# A nanobody against a Bradyrhizobium response regulator

The surface this nanobody covers combines helices with neighbouring loops and carries both hydrophobic and charged side chains. It belongs to a two-component response regulatory protein from Bradyrhizobium.

Target sequence: MRILVVDDQKDVRAMISMVLRVNQFDVVEAGTATAGLQLFREQAFDAAIVDIYLEESNGLDLVSGLRALMPDLPVVAVSGMSAFDGAAMSDELTRVVYLQKPFRPAELMHAVELARTAVKDNKSAASLSACAG

Starting nanobody: EVQLVESGGGLVQTGGSLRLSCTASGSISSFDMMGWYRQVPGTQYELVAGISSGGSTWYEDSVKGRFTISRDNAKNTLYLQMNSLKPEDTGMYYCAGLRPYLLRPSWGQGTQVTVSS

Predicted structure:
Amino acid sequence: MRILVVDDQKDVRAMISMVLRVNQFDVVEAGTATAGLQLFREQAFDAAIVDIYLEESNGLDLVSGLRALMPDLPVVAVSGMSAFDGAAMSDELTRVVYLQKPFRPAELMHAVELARTAVKDNKSAASLSACAG
Amino acid sequence: EVQLVESGGGLVQTGGSLRLSCTASGSISSFDMMGWYRQVPGTQYELVAGISSGGSTWYEDSVKGRFTISRDNAKNTLYLQMNSLKPEDTGMYYCAGLRPYLLRPSWGQGTQVTVSS
Repeated sequence: MRILVVDDQKDVRAMISMVLRVNQFDVVEAGTATAGLQLFREQAFDAAIVDIYLEESNGLDLVSGLRALMPDLPVVAVSGMSAFDGAAMSDELTRVVYLQKPFRPAELMHAVELARTAVKDNKSAASLSACAG
Repeated sequence: EVQLVESGGGLVQTGGSLRLSCTASGSISSFDMMGWYRQVPGTQYELVAGISSGGSTWYEDSVKGRFTISRDNAKNTLYLQMNSLKPEDTGMYYCAGLRPYLLRPSWGQGTQVTVSS
């Protein structure tokens, strides 16, 4: 399973990537939203972890861009700010799991599983409908 | 604050071996995960190998079967055994450790590995 990790802070990105790799995930890293979007167009990904506060852009704009290419992309959005809730943003950011920094490795792994579960429920209903037709 | 100090780098011929050591000023048992990174000048850091406190390991594809990461809590040391070295393994190698509740790794200062053809 391949995960895109986008965070402009090199040390935080290194931490996230180490946790995921030791838990047997393939990881591709990007330091900017632009690089992340380009990598996403070039390769297949099963999930994304995106920092909300990127130097050049809002990370939620990146999530919208990724979801335009893959509408059911599992996403974990990571924030270093205390909880001003991003969940009230827009409909296209539904089913995003939010994770506040700092967090433990187990919390990151749990967030990834929650994100994958959140998108599957809608997909299962659509697939069954298509088969029945 | 725990400081990490690497040693064991050097110049070696293709096919040779080196063992890197990383010694902590405090207890390495305080780290949930530790790993070795390398950087070739002009490139980004690349995780080479990682190990959890529970003993789970990970290796980058290009080093699998050649490199072995291990930790010795009694000696307060993380190791990287590097066998069958290739010129592509040349770089600065850094030890890193992740504590619970800290997002940023503790980093060593690095040790140079140079593999001549």

All structures and binding outcomes here are computed, not measured. Residues are numbered sequentially along each chain, without an antibody numbering scheme. Each candidate is built on, and compared with, the best design so far, called the template. The first template is the starting nanobody, which the model cannot place reliably on the target.

## Candidate 1

Problem: W58D/A96H puts an acid in the binder's CDR2 and a histidine in CDR3. Neither old residue has known contacts. How does predicted binding compare with the template's?

Solution: It is worse, and the template stays. The candidate also lacks a reliable placement, and the two substitutions cannot be judged separately.

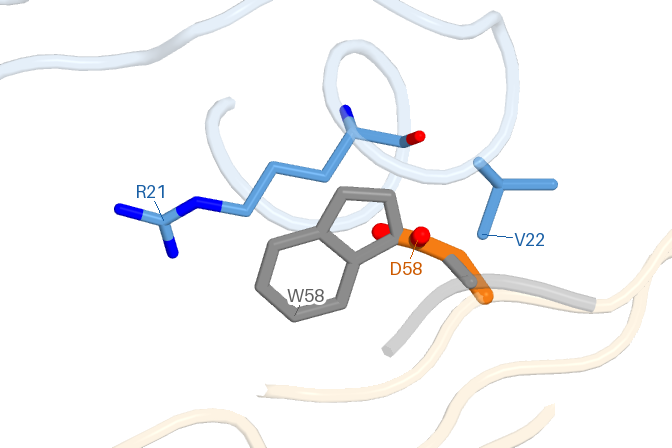
W58D near target R21 and V22, with the old side chain in gray, the new one in orange and target residues in blue. Only one of the repeated predictions is pictured each time, with dashes for its possible hydrogen bonds; the text follows the consensus of the predictions, so the two can differ.

## Candidate 2

Problem: Y101L replaces a CDR3 tyrosine, its contacts still undefined, with leucine. Characterise the predicted binding outcome.

Solution: Binding is predicted to be about unchanged, and the template stays. With neither design settling on the target, this says little about position 101.

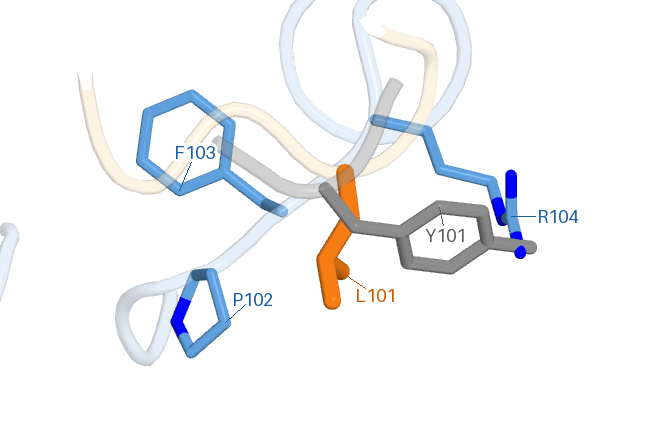
Y101L with target P102, F103 and R104.

## Candidate 3

Problem: L98W enlarges a CDR3 leucine that has no assignable contacts. Does predicted binding get worse or better?

Solution: Better, most likely, and this becomes the template. The binder now has a credible position, with W98 against target A14, M15 and M18. The broad indole ring probably covers this hydrophobic helix face more fully than leucine can.

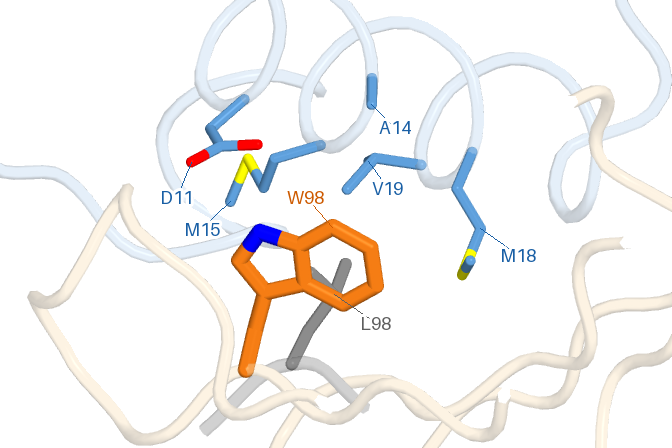
L98W with target D11, A14, M15, M18 and V19.

## Candidate 4

Problem: Binder G35, in CDR1, grazes target M18. Does G35P cost or add predicted binding strength?

Solution: It costs a great deal, and the model can no longer place the binder. There may be little room for a side chain here, and proline also restricts the backbone. G35 stays.

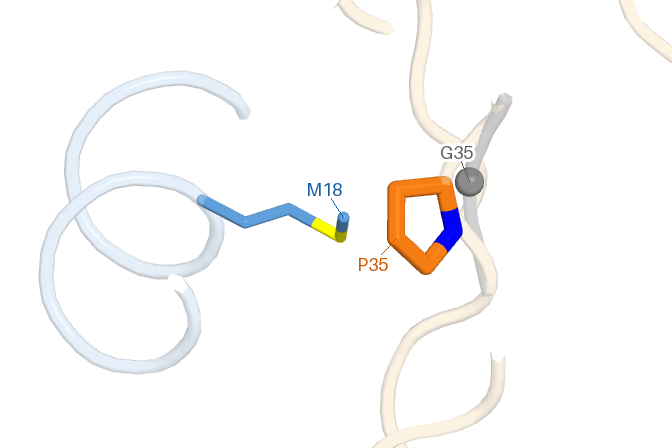
G35P laid onto the template's pose, with target M18.

## Candidate 5

Problem: Binder W58 rests against target R21 and V22, and W98 against A14, M15 and M18. If the binder carries W58F/W98L, does its predicted binding get stronger?

Solution: No, it weakens greatly, and the placement becomes uncertain. Undoing the helpful L98W is a plausible cause, but the share due to W58F is unknown. Both tryptophans stay.

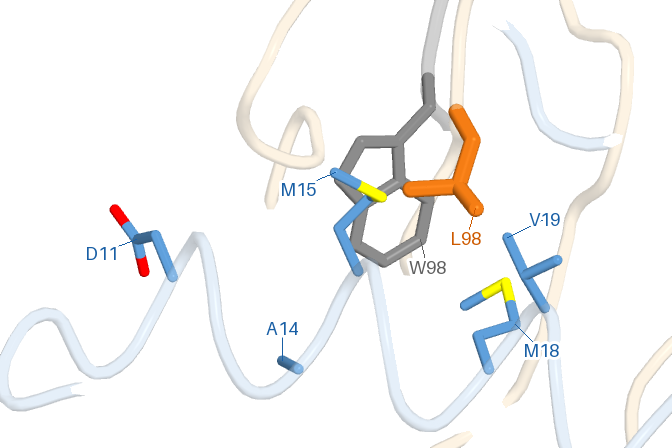
W98L with target D11, A14, M15, M18 and V19.

## Candidate 6

Problem: Binder L102, in CDR3, has no consistent contact with the target. Is predicted binding enhanced by L102T?

Solution: Yes, and this becomes the template. T102 only brushes target P102, too little to explain the gain. A small polar residue may suit the loop's shape or its exposure to water.

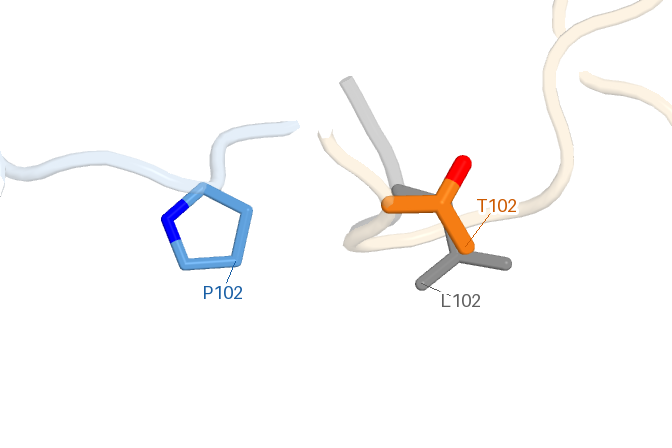
L102T with target P102.

## Candidate 7

Problem: G35N places a polar amide where the binder's glycine lightly meets target M18. How does predicted binding compare with the template's?

Solution: It is far worse, with no dependable binding position. Like proline, asparagine may crowd a spot that suits glycine. The template stays.

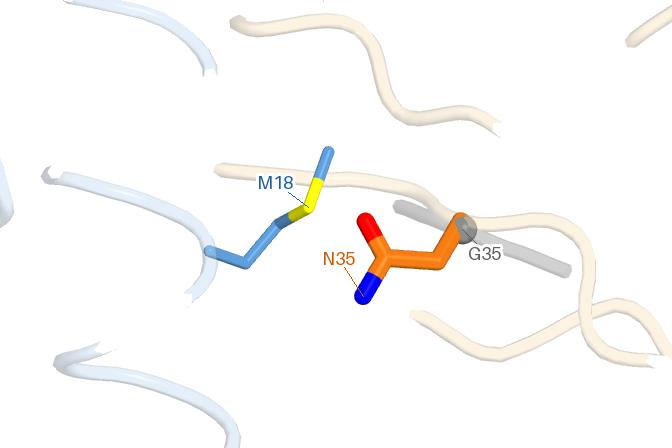
G35N with target M18.

## Candidate 8

Problem: Binder M33, in CDR1, lies against target M18, V19, V22 and P105, while binder R104, in CDR3, skims target D11. Characterise the predicted outcome of M33I/R104A.

Solution: Predicted binding improves greatly, and both substitutions enter the template. I33 keeps target M18, V19 and V22 but leaves P105, and A104 still skims D11. In CDR2, binder S56 now meets target V22, and the backbone of binder T57 hydrogen-bonds to target Q24.

The stiffer isoleucine may seat the binder more snugly, or removing arginine may free CDR3 to settle. Neither substitution is tested alone, so the credit belongs to the pair.

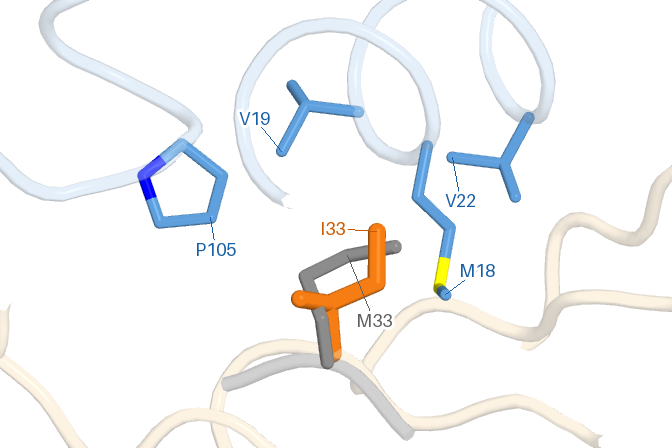
M33I with target M18, V19, V22 and P105.

## Candidate 9

Problem: Binder P100, in CDR3, sits against target R104. Does predicted binding get worse or better with P100N?

Solution: Much worse, most likely, and the model loses the placement. Proline probably both braces the loop and offers a nonpolar surface to the arginine's long side chain. P100 stays.

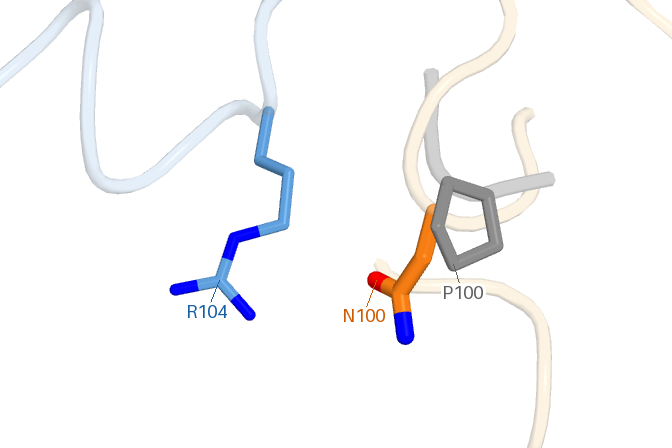
P100N with target R104.

## Candidate 10

Problem: Binder T102 makes glancing contact with target P102. T102V exchanges its hydroxyl for a methyl group. Does this cost or add predicted binding strength?

Solution: It costs heavily, so T102 stays. Valine makes the same glancing contact, which leaves the loss unexplained by the interface. Since threonine outperforms both leucine and valine, its hydroxyl may help through hydration or bonding within the loop.

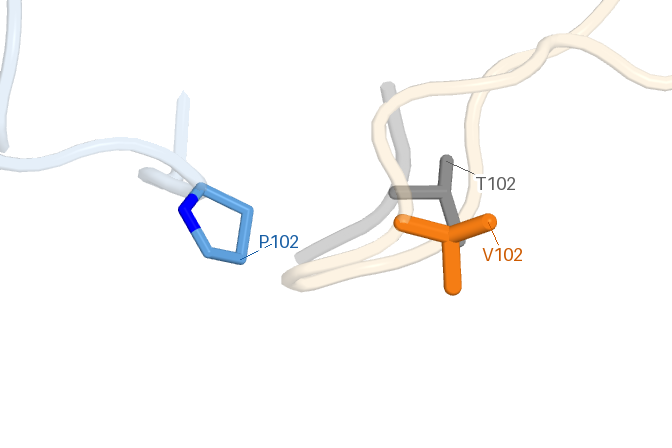
T102V with target P102.

## Candidate 11

Problem: Binder Y101 lies along target P102, F103, R104 and E107, hydrogen-bonding to E107, while binder T102 brushes target P102. If the binder carries Y101N/T102F, does its predicted binding get stronger?

Solution: No, it becomes far weaker, and no clear docking position remains. The pair removes both a well-connected ring and the threonine hydroxyl, so either could be responsible. The template stays.

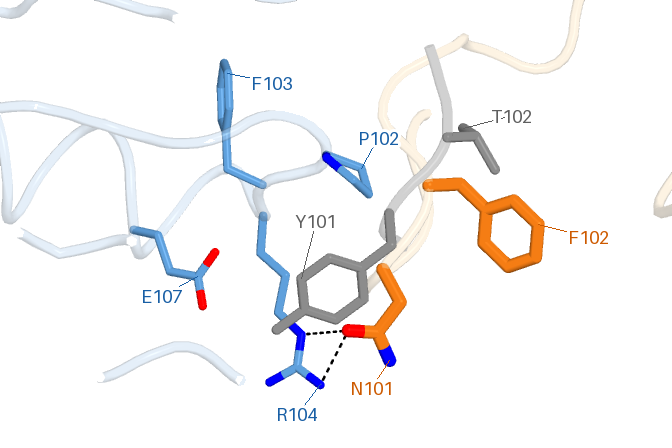
Y101N/T102F with target P102, F103, R104 and E107.

## Candidate 12

Problem: Binder W58 covers target R21 and V22. Is predicted binding enhanced by W58D alone?

Solution: No, it is greatly diminished, and the binder cannot be placed with confidence. Aspartate could in principle pair with R21, but it probably cannot replace the broad ring lying over the arginine and valine. W58 stays.

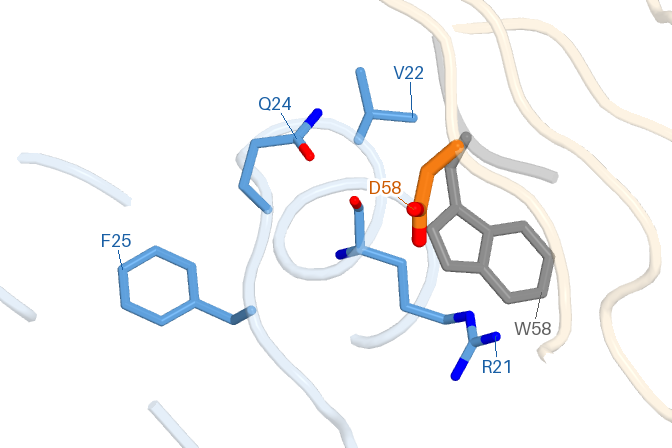
W58D with target R21, V22, Q24 and F25.

## Candidate 13

Problem: G35F puts an aromatic ring where the binder's glycine just reaches target M18. How does predicted binding compare with the template's?

Solution: It is far worse, and G35 stays. F35 does contact target A14, M15 and M18, while binder Y45 gains target K10 and A14, and binder L47 gains A14. However, binder I33 and S56 lose target V22, and binder Y37 loses M18. The ring appears to push the binder into a different, poorer fit, so new contacts need not mean improvement.

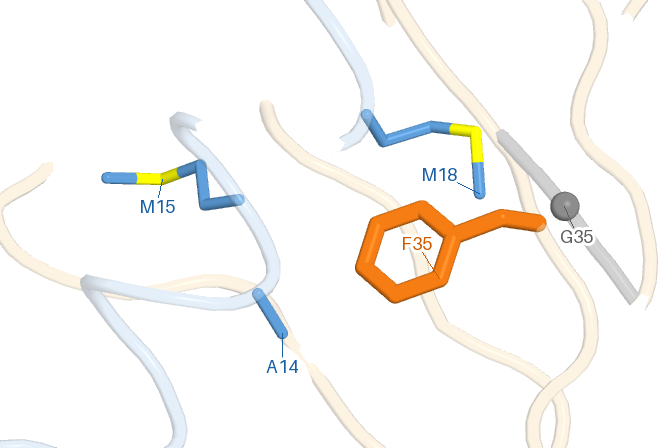
G35F with target A14, M15 and M18.

## Candidate 14

Problem: Binder Y101 spans target P102, F103, R104 and E107 and hydrogen-bonds to E107. Characterise the predicted outcome of Y101N alone.

Solution: Predicted binding is severely impaired and the placement is lost, so Y101 stays. This substitution suffices for a loss like that of candidate 11. Asparagine probably lacks the reach and surface of tyrosine. Y101L may have looked harmless because that earlier template had no settled interface to disrupt.

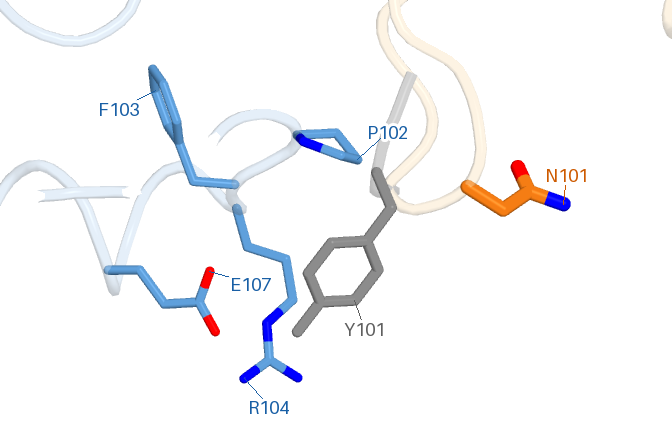
Y101N with target P102, F103, R104 and E107.

## Candidate 15

Problem: Binder W98 covers target A14, M15 and M18, and binder A104 skims target D11. Does predicted binding get worse or better with W98L/A104P?

Solution: Much worse, most likely, with no reliable placement. Losing the indole again fits the gain from L98W, although proline may also distort CDR3. The template stays.

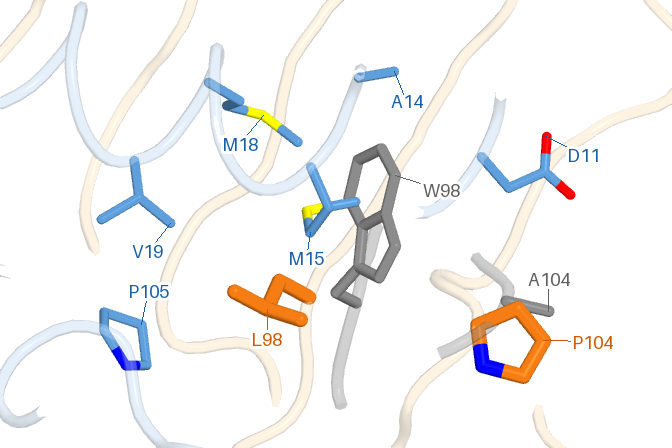
W98L/A104P with target D11, A14, M15, M18, V19 and P105.

## Candidate 16

Problem: Binder D32, in CDR1, forms a salt bridge with target R104 and contacts target P105. Does D32Y cost or add predicted binding strength?

Solution: It costs a great deal, and the binder's position becomes uncertain. Tyrosine removes the negative charge facing the arginine and adds bulk, either of which could matter. D32 stays.

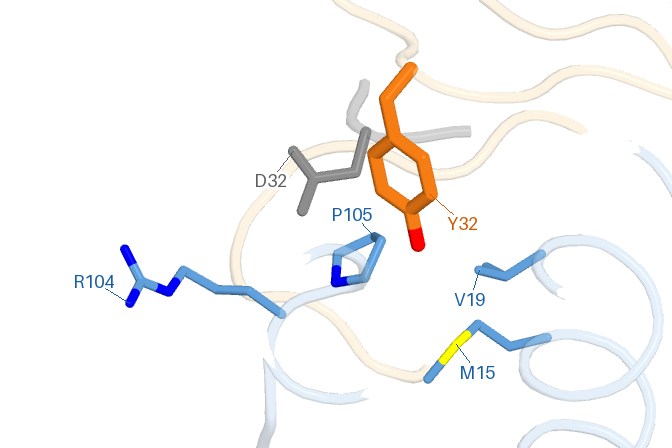
D32Y with target M15, V19, R104 and P105.

## What the target wants

The best design is candidate 8, carrying M33I/L98W/L102T/R104A. It is predicted to bind far better than the starting nanobody, and its modelled interface is moderately confident.

Final sequence: EVQLVESGGGLVQTGGSLRLSCTASGSISSFDIMGWYRQVPGTQYELVAGISSGGSTWYEDSVKGRFTISRDNAKNTLYLQMNSLKPEDTGMYYCAGWRPYTLAPSWGQGTQVTVSS

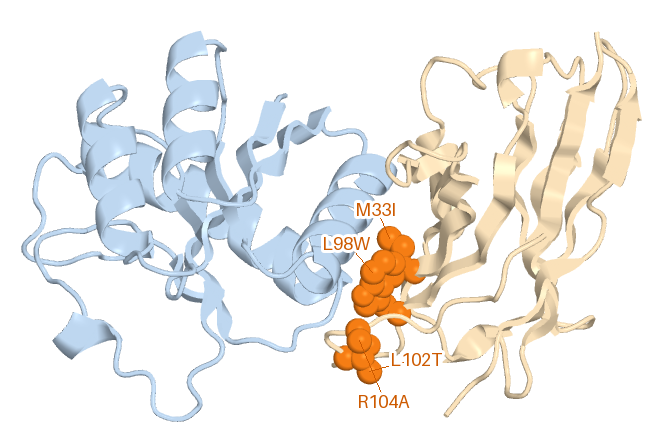
The final complex, with the target in pale blue, the binder in pale orange and side chains that differ from the start as orange spheres.

On the target helix running through A14, M15, M18, V19, R21 and V22, the predictions favor hydrophobic cover: tryptophans at binder positions 98 and 58, with I33 alongside. Binder framework residues Y37 and L47 also meet target M18, and the backbone of binder T57 bonds to target Q24.

On the target stretch from K101 to E107, they favor more specific partners. These are an aspartate at binder 32 to pair with target R104, a proline at binder 100 against the same arginine, and a tyrosine at binder 101 reaching target E107. Binder L103 and P105 add contacts but are not tested.

The predictions also favor glycine at binder 35 and threonine at binder 102, although both make little contact. Alanine at binder 104 is supported only together with I33. They argue against adding a side chain at 35, making 102 hydrophobic, removing the charge at 32, or trading the rings at 58, 98, 100 and 101 for the open-chain residues tried on the settled interface.